The target was a 3'-5' exonuclease domain-containing protein from Musaceae.

Target sequence: MDGLPISKCLPESFLVSPIKQKSSSSSPPQGYRIMNSTERILIAGSFVTVTVTYAASTVVAQLRALRSAKSGDSKLVVGLDVEWLSHDDRNAKVALLQLCSGTHCLIVQLHHLDYIPTELLHFLADPTVDFVGVGITNDAHKLREDYGWGVGNAVELAPLAAKKKGPFGGQGLADLSRAVVGITIDKPSRLACVDWTLKHLSHDHIVYAATDAYVSYLIGEKLLAN

Starting minibinder sequence: SNAEEAELLLDGFMDNANYNYDLIEADGDEEDLKILREFLRKTLAELRELLSKVLPPEEVERNIREIEAYEKRRFAELEEIVRRNA

In silico complex, binder last:
């Protein structure tokens, strides 16, 4: 992965860097850095390995890693969330798809994927995977409207929690997080104002984007455990 | 279509800008920040001109404002990183 994804129609000034490389060898890997980032991030008290990518080959590798992290006979539980820029763009498509299981979170930058990997479609449609979230039915519907993708088994956490643990006062993700897993999540509202269609997101925005998917995973795994 | 050309231009600009931000974050200094700021000012002016050919003026200005706001946040973060490593 060497270069910018689209060079044919771009001015040359969008394809060059004014920054001289230092003579020592500590320069970042140019092509790989552009399309992928992987960090260990503290989210809700746990270190989570978060991969942000718009490279389909990385998506495939990460989906396979998520599947292989499953243990025993239990179904794979995946926290699912999405982001898009709804406030300024009336036709905005989902820009981020976040998939979290175990201590791994994959964030796919859908607007910039070099191609749609068939394995992503198969993963989402797989009825043996429990995709969990709050408002996940609406998220799945938007993915179908924007991209034509199906989510094979979308599980709403609020009704599941009420069924398993009785009624709660609030049914939002923050309420369920406190009630089910004892975690208070802090998501500053100012971080929601980023343009999620940008290729490079700051650390704080990556944490923001990963948090709901990770917390949804924790809640869903607790509720779906035997 | 004009919407597709605008997206291509916006994505190309932002991809290059973010690549350069990553270079500074990894191993940049104050001189690199100064150089990048002037470079991005020039390329943003070029982006504005190109977008004007395919978008209404209101949409050009909205996109430019969003990019400038993002740029301001990124430079503030990078200035702190460079100062800490100085």

Nothing here was measured experimentally; all structures and binding effects were computational predictions.

## Candidate 1: L47V

With L47V, the binder's predicted hold on the target loosened. L47, on binder helix 2, had rested against target F14, and the valine variant could not be placed reliably. The shorter side chain may have failed to reach the aromatic ring.

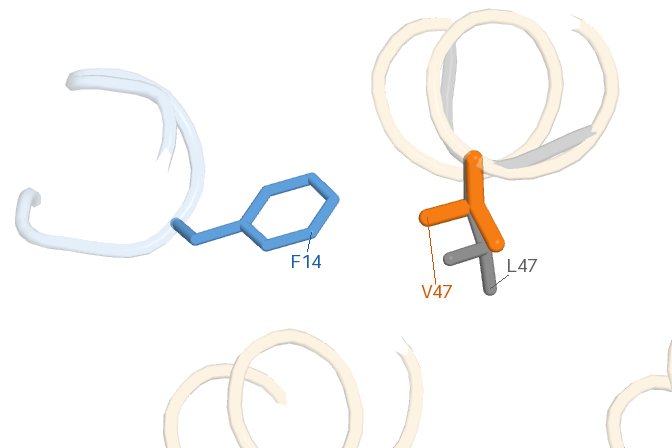
L47V beside target F14, with the old side chain in gray, the new one in orange and the target in blue. Dashes in these pictures mark polar contacts in a single prediction; a bond that most other predictions lack is treated as absent in the text.

## Candidate 2: N16E

The predicted effect of N16E on binding was negative. N16, on binder helix 1, had touched target F14 and hydrogen-bonded to the backbone of target S13 and V16. No dependable binding mode emerged with glutamate, perhaps because its carboxylate cannot donate hydrogen bonds as an amide can.

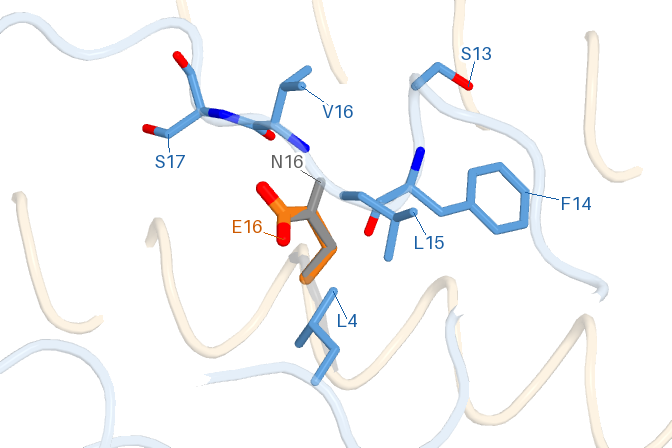
N16E near target S13, F14 and V16.

## Candidate 3: E46Q

The thing to know about E46Q was that it left the modelled interaction about as strong as before. This helix 2 position kept its hydrogen bond to target S13 but lost contact with target P11. The binder shifted, and its D27 gained a backbone hydrogen bond to target K22. The charge seemed dispensable, but the mutation was not kept.

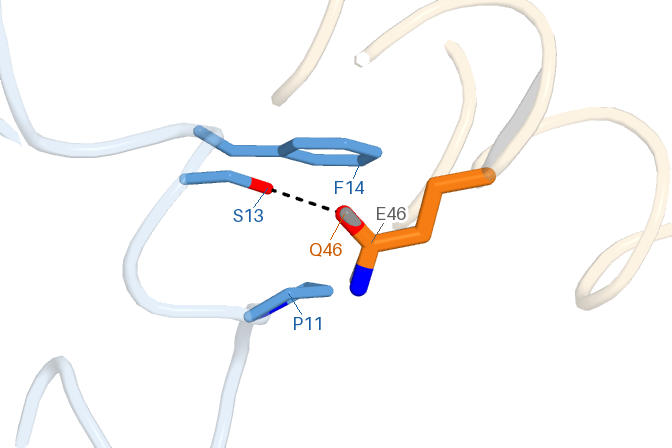
E46Q with target P11, S13 and F14.

## Candidate 4: D32R and E77K

For D32R with E77K, the computed verdict was worse binding. Binder D32, on helix 2, had lain against target I19 and formed a salt bridge with target K22, while E77 on helix 3 had no persistent contact. The variant's placement was uncertain. Repulsion between arginine and K22 was plausible, although neither mutation was tested alone.

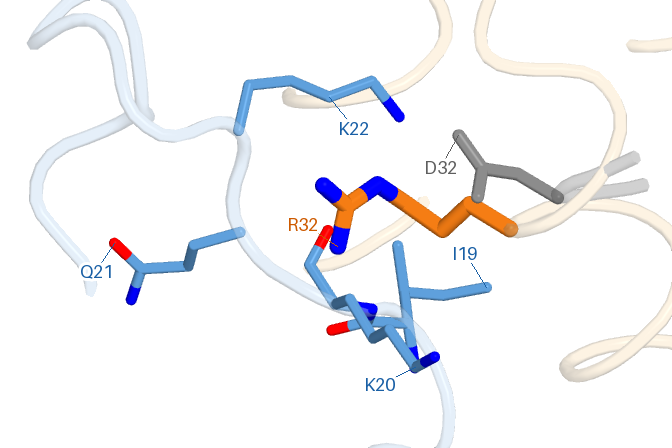
D32R near target I19 and K22.

## Candidate 5: L10R and I24V

With L10R and I24V, both on helix 1, the predicted hold was essentially unchanged. Neither leucine nor arginine at binder position 10 engaged the target consistently. The binder shifted, and V24 settled against target I19, which I24 had only grazed. The starting design remained the running best.

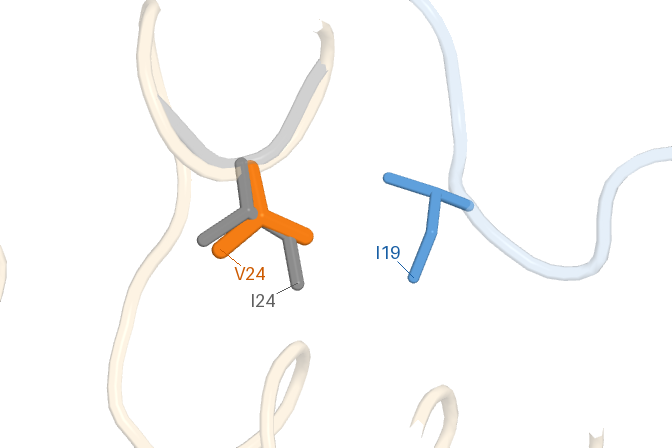
I24V beside target I19.

## Candidate 6: M14L and N20F

Together, M14L and N20F had a negative effect on predicted binding. On binder helix 1, M14 had made no lasting contact, whereas N20 had both touched and hydrogen-bonded to target S17. The variant found no convincing position. Replacing that polar contact with a bulky ring may have hurt, but M14L could also have contributed.

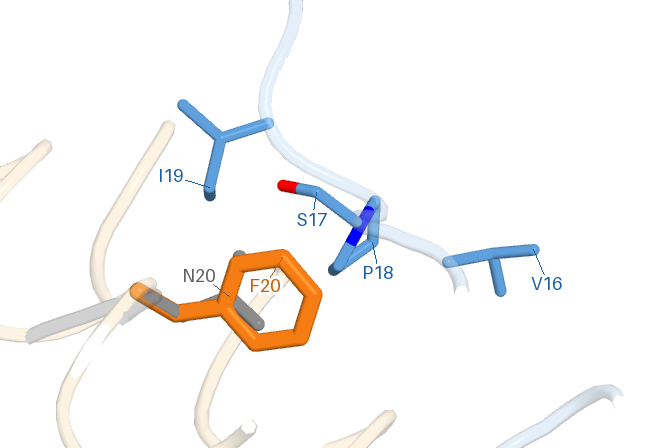
N20F with target V16, S17, P18 and I19.

## Candidate 7: D11L and Y70T

The main point about D11L with Y70T was that the pair greatly strengthened the predicted interaction. Neither original residue had engaged the target consistently. In a shifted arrangement, binder L11 on helix 1 nestled among target A56, S57 and Y115, and T70 on helix 3 met target D114. Binder E7 also gained packing and hydrogen bonds with target T118.

Leucine probably suited this partly nonpolar patch better than a charged aspartate, though the gain could not be divided between the mutations. Both were carried forward in the new running best.

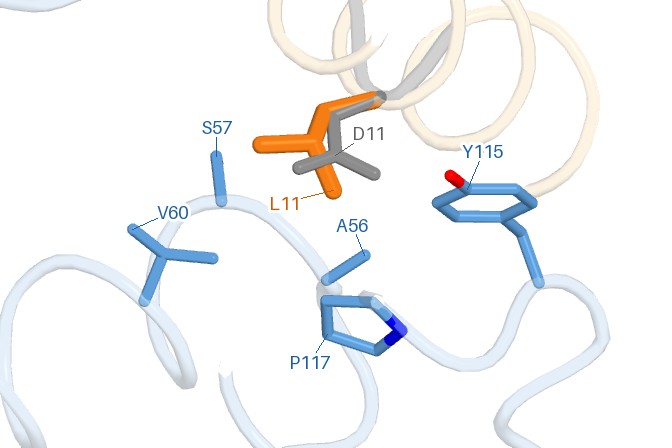
D11L among target A56, S57, V60, Y115 and P117.

## Candidate 8: L11Q

The verdict on L11Q was much worse predicted binding. Binder L11 had sat against target A56, S57 and Y115, and with glutamine the complex was no longer well defined. A polar amide appeared to be a poor substitute for leucine's hydrophobic surface.

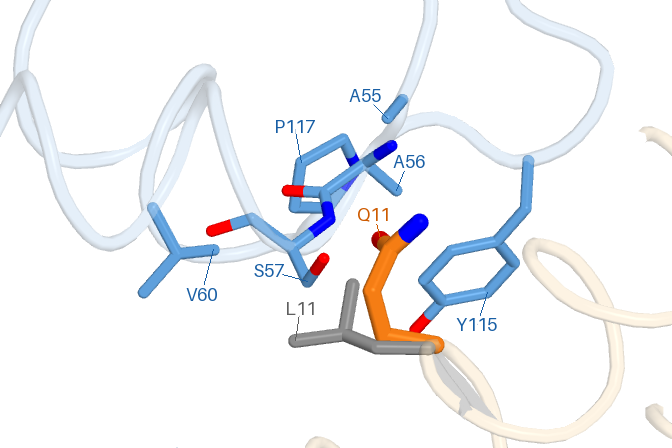
L11Q facing target A56, S57 and Y115.

## Candidate 9: L36A

With L36A, the modelled hold loosened sharply. In the running best, this helix 2 leucine only brushed target P18 and I19, yet the alanine variant had no reliable placement. Such light contacts did not explain so large a loss; the leucine may have supported the binder's own fold.

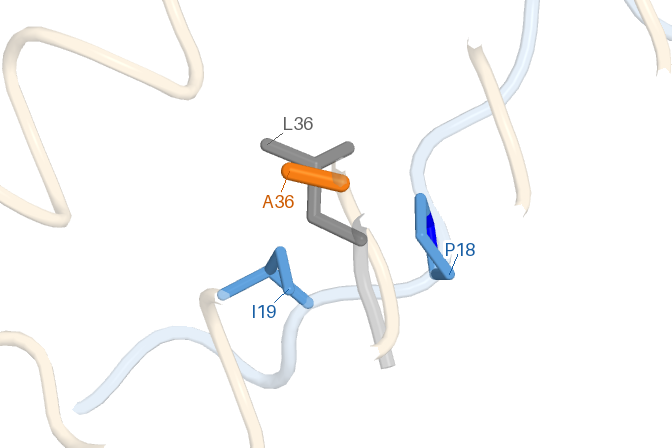
L36A near target P18 and I19.

## Candidate 10: L47A

The effect of L47A on computed binding was negative. Alanine scarcely reached target F14, against which leucine had packed. Binder L10 also lost contact with target Y115, binder D22 with target Y54, and binder E25 its salt bridge to target K199. As with valine earlier, the side chain seemed too short.

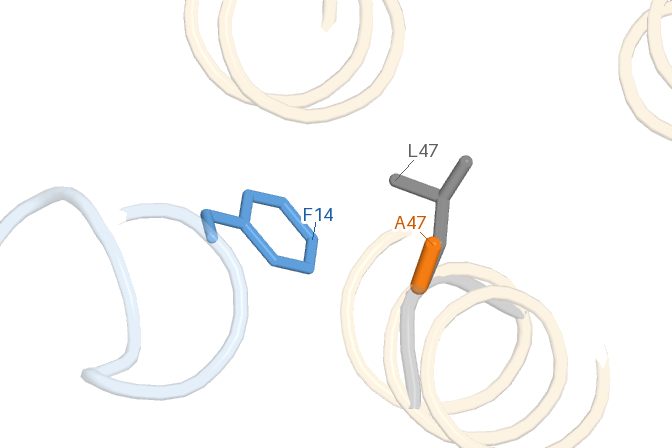
L47A beside target F14.

## Candidate 11: R73H

What mattered about R73H was that it greatly weakened the predicted interaction. R73, on binder helix 3, had formed a salt bridge with target D114, while histidine made no stable contact, probably because it is shorter and mostly uncharged. Binder E7 also lost a hydrogen bond to target T118, and binder L10 and M14 came away from target Y115.

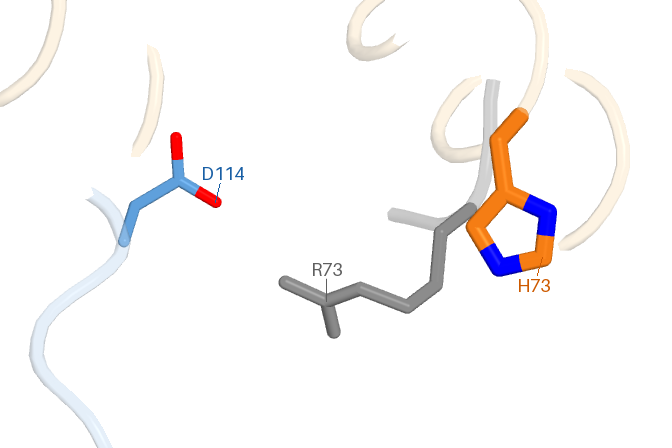
R73H near target D114.

## Candidate 12: L11M and L23A

For L11M with L23A, the verdict was a large drop in expected binding. On helix 1, L11 had contacted target A56, S57 and Y115, and L23 had leaned on target I19. The variant's binding mode was unclear. A poorer fit by flexible methionine, lost packing at alanine, or both could have been responsible.

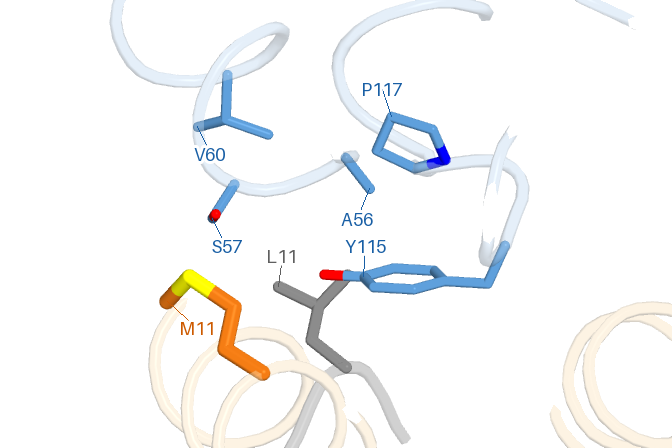
L11M with target A56, S57, V60, Y115 and P117.

## Candidate 13: Y19L and D32M

With Y19L and D32M, the predicted hold became far looser. Binder Y19 on helix 1 had rested on target I34, and binder D32 had touched target I19 and paired with target K22. No trustworthy complex emerged. As in candidate 4, losing the carboxylate was a possible cause, but so was losing the aromatic ring.

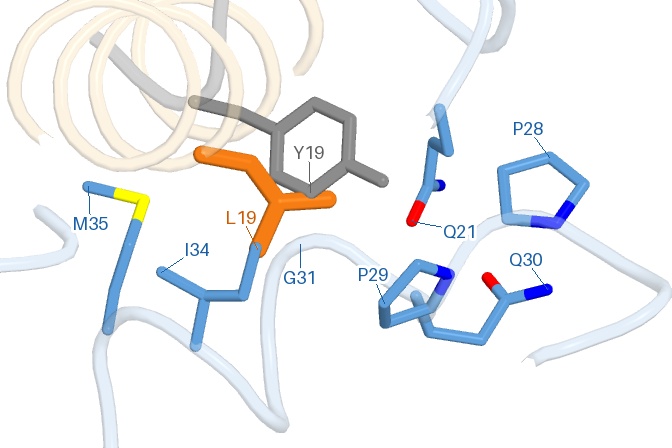
Y19L near target Q30, G31, I34 and M35.

## Candidate 14: L8F and F39H

The modelled effect of L8F with F39H was strongly negative. Binder L8 on helix 1 had contacted target I6, and F39 on helix 2 had covered target V16 and P18. The variant could not be positioned with confidence. Extra bulk at position 8 or added polarity at 39 may have disturbed these hydrophobic contacts.

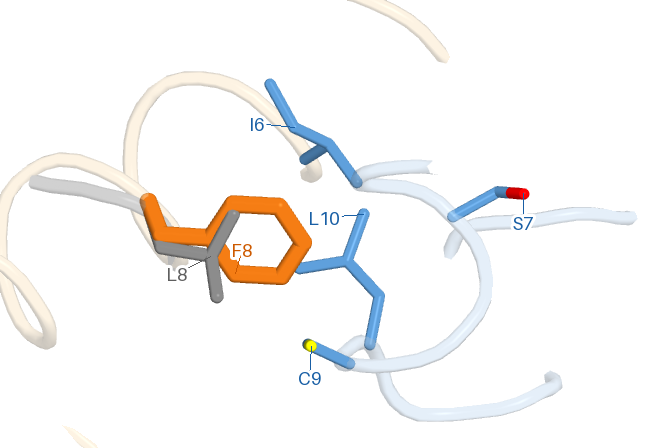
L8F with target I6, S7, C9 and L10.

## Candidate 15: L10F

The thing to know about L10F was that it strengthened the predicted interaction. Like leucine, binder F10 lay against target Y115, and its ring plausibly offered the tyrosine a broader surface. Binder E4 gained a backbone hydrogen bond to target R64 and contact with the like-charged target E119, while binder D22 lost its contacts with target Y54 and K199. The mutation joined the running best.

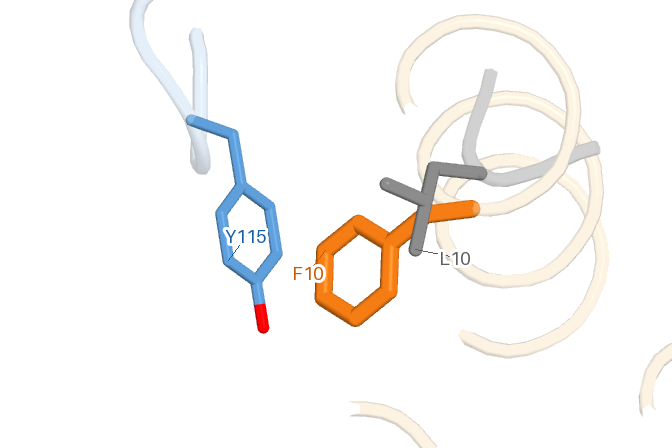
L10F beside target Y115.

## Candidate 16: L11F and D15G

The computed verdict on L11F with D15G was far worse binding. Binder L11 had fitted among target A56, S57, Y115 and P117. One turn along, D15 had touched target A55 and hydrogen-bonded to the backbone of A56 and S57 and to the S57 side chain. The variant's placement was unresolved. Phenylalanine may have crowded the patch, while glycine removed the carboxylate and may have destabilized the helix.

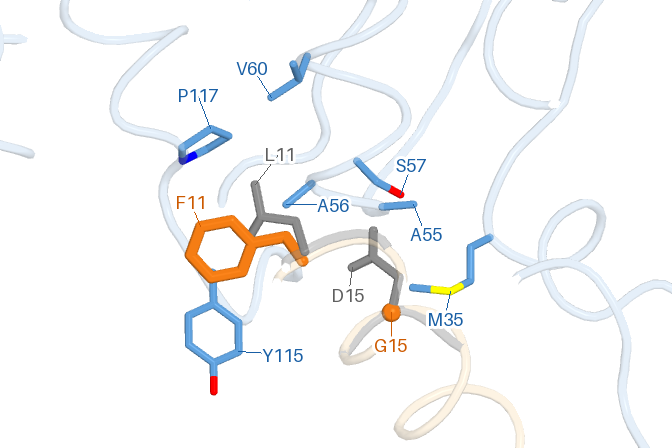
L11F and D15G near target A55, A56, S57, Y115 and P117.

## The best design and what the predictions favored

Candidate 15 was the best overall. It carried L10F, D11L and Y70T, had a confidently modelled interface, and was predicted to bind far better than the starting design.

Final sequence: SNAEEAELLFLGFMDNANYNYDLIEADGDEEDLKILREFLRKTLAELRELLSKVLPPEEVERNIREIEATEKRRFAELEEIVRRNA

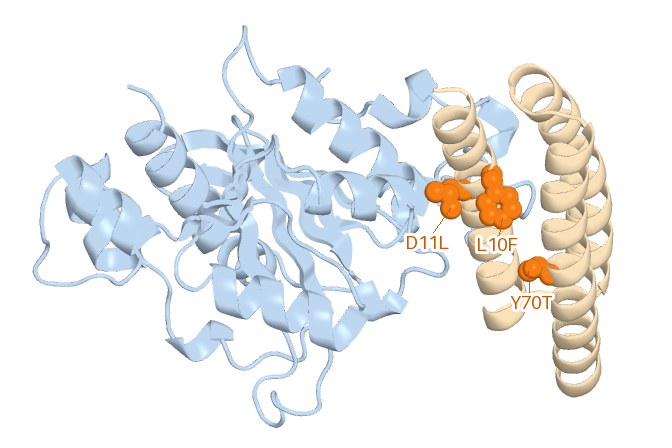
The final complex, with the target in pale blue, the binder in pale orange, and the L10F, D11L and Y70T side chains as orange spheres.

The predictions favored a hydrophobic face on binder helix 1, with phenylalanine at position 10 against target Y115 and leucine at 11 among target A56, S57, Y115 and P117. Polar residues supplied hydrogen bonds on either side: binder E7 to target T118, D15 to target A56 and S57, N16 to the target V16 backbone, and N20 to target S17. Of these, only N16 was tested alone, and its amide was preferred to glutamate.

On helix 2, the favored design kept large hydrophobic side chains at L36, at F39 over target V16 and P18, and at L47 against target F14, along with an acidic D32 opposite target K22. Binder position 46 tolerated glutamine in the starting design. On helix 3, arginine was preferred to histidine at 73, although its salt bridge was not among the final design's contacts.

The predictions argued most directly against polar side chains at binder position 11, glutamate at 16, smaller residues at 36 or 47, and histidine at 73. Replacing binder L8, D15, Y19, N20, L23, D32 or F39 also looked risky, but that evidence came only from paired mutations.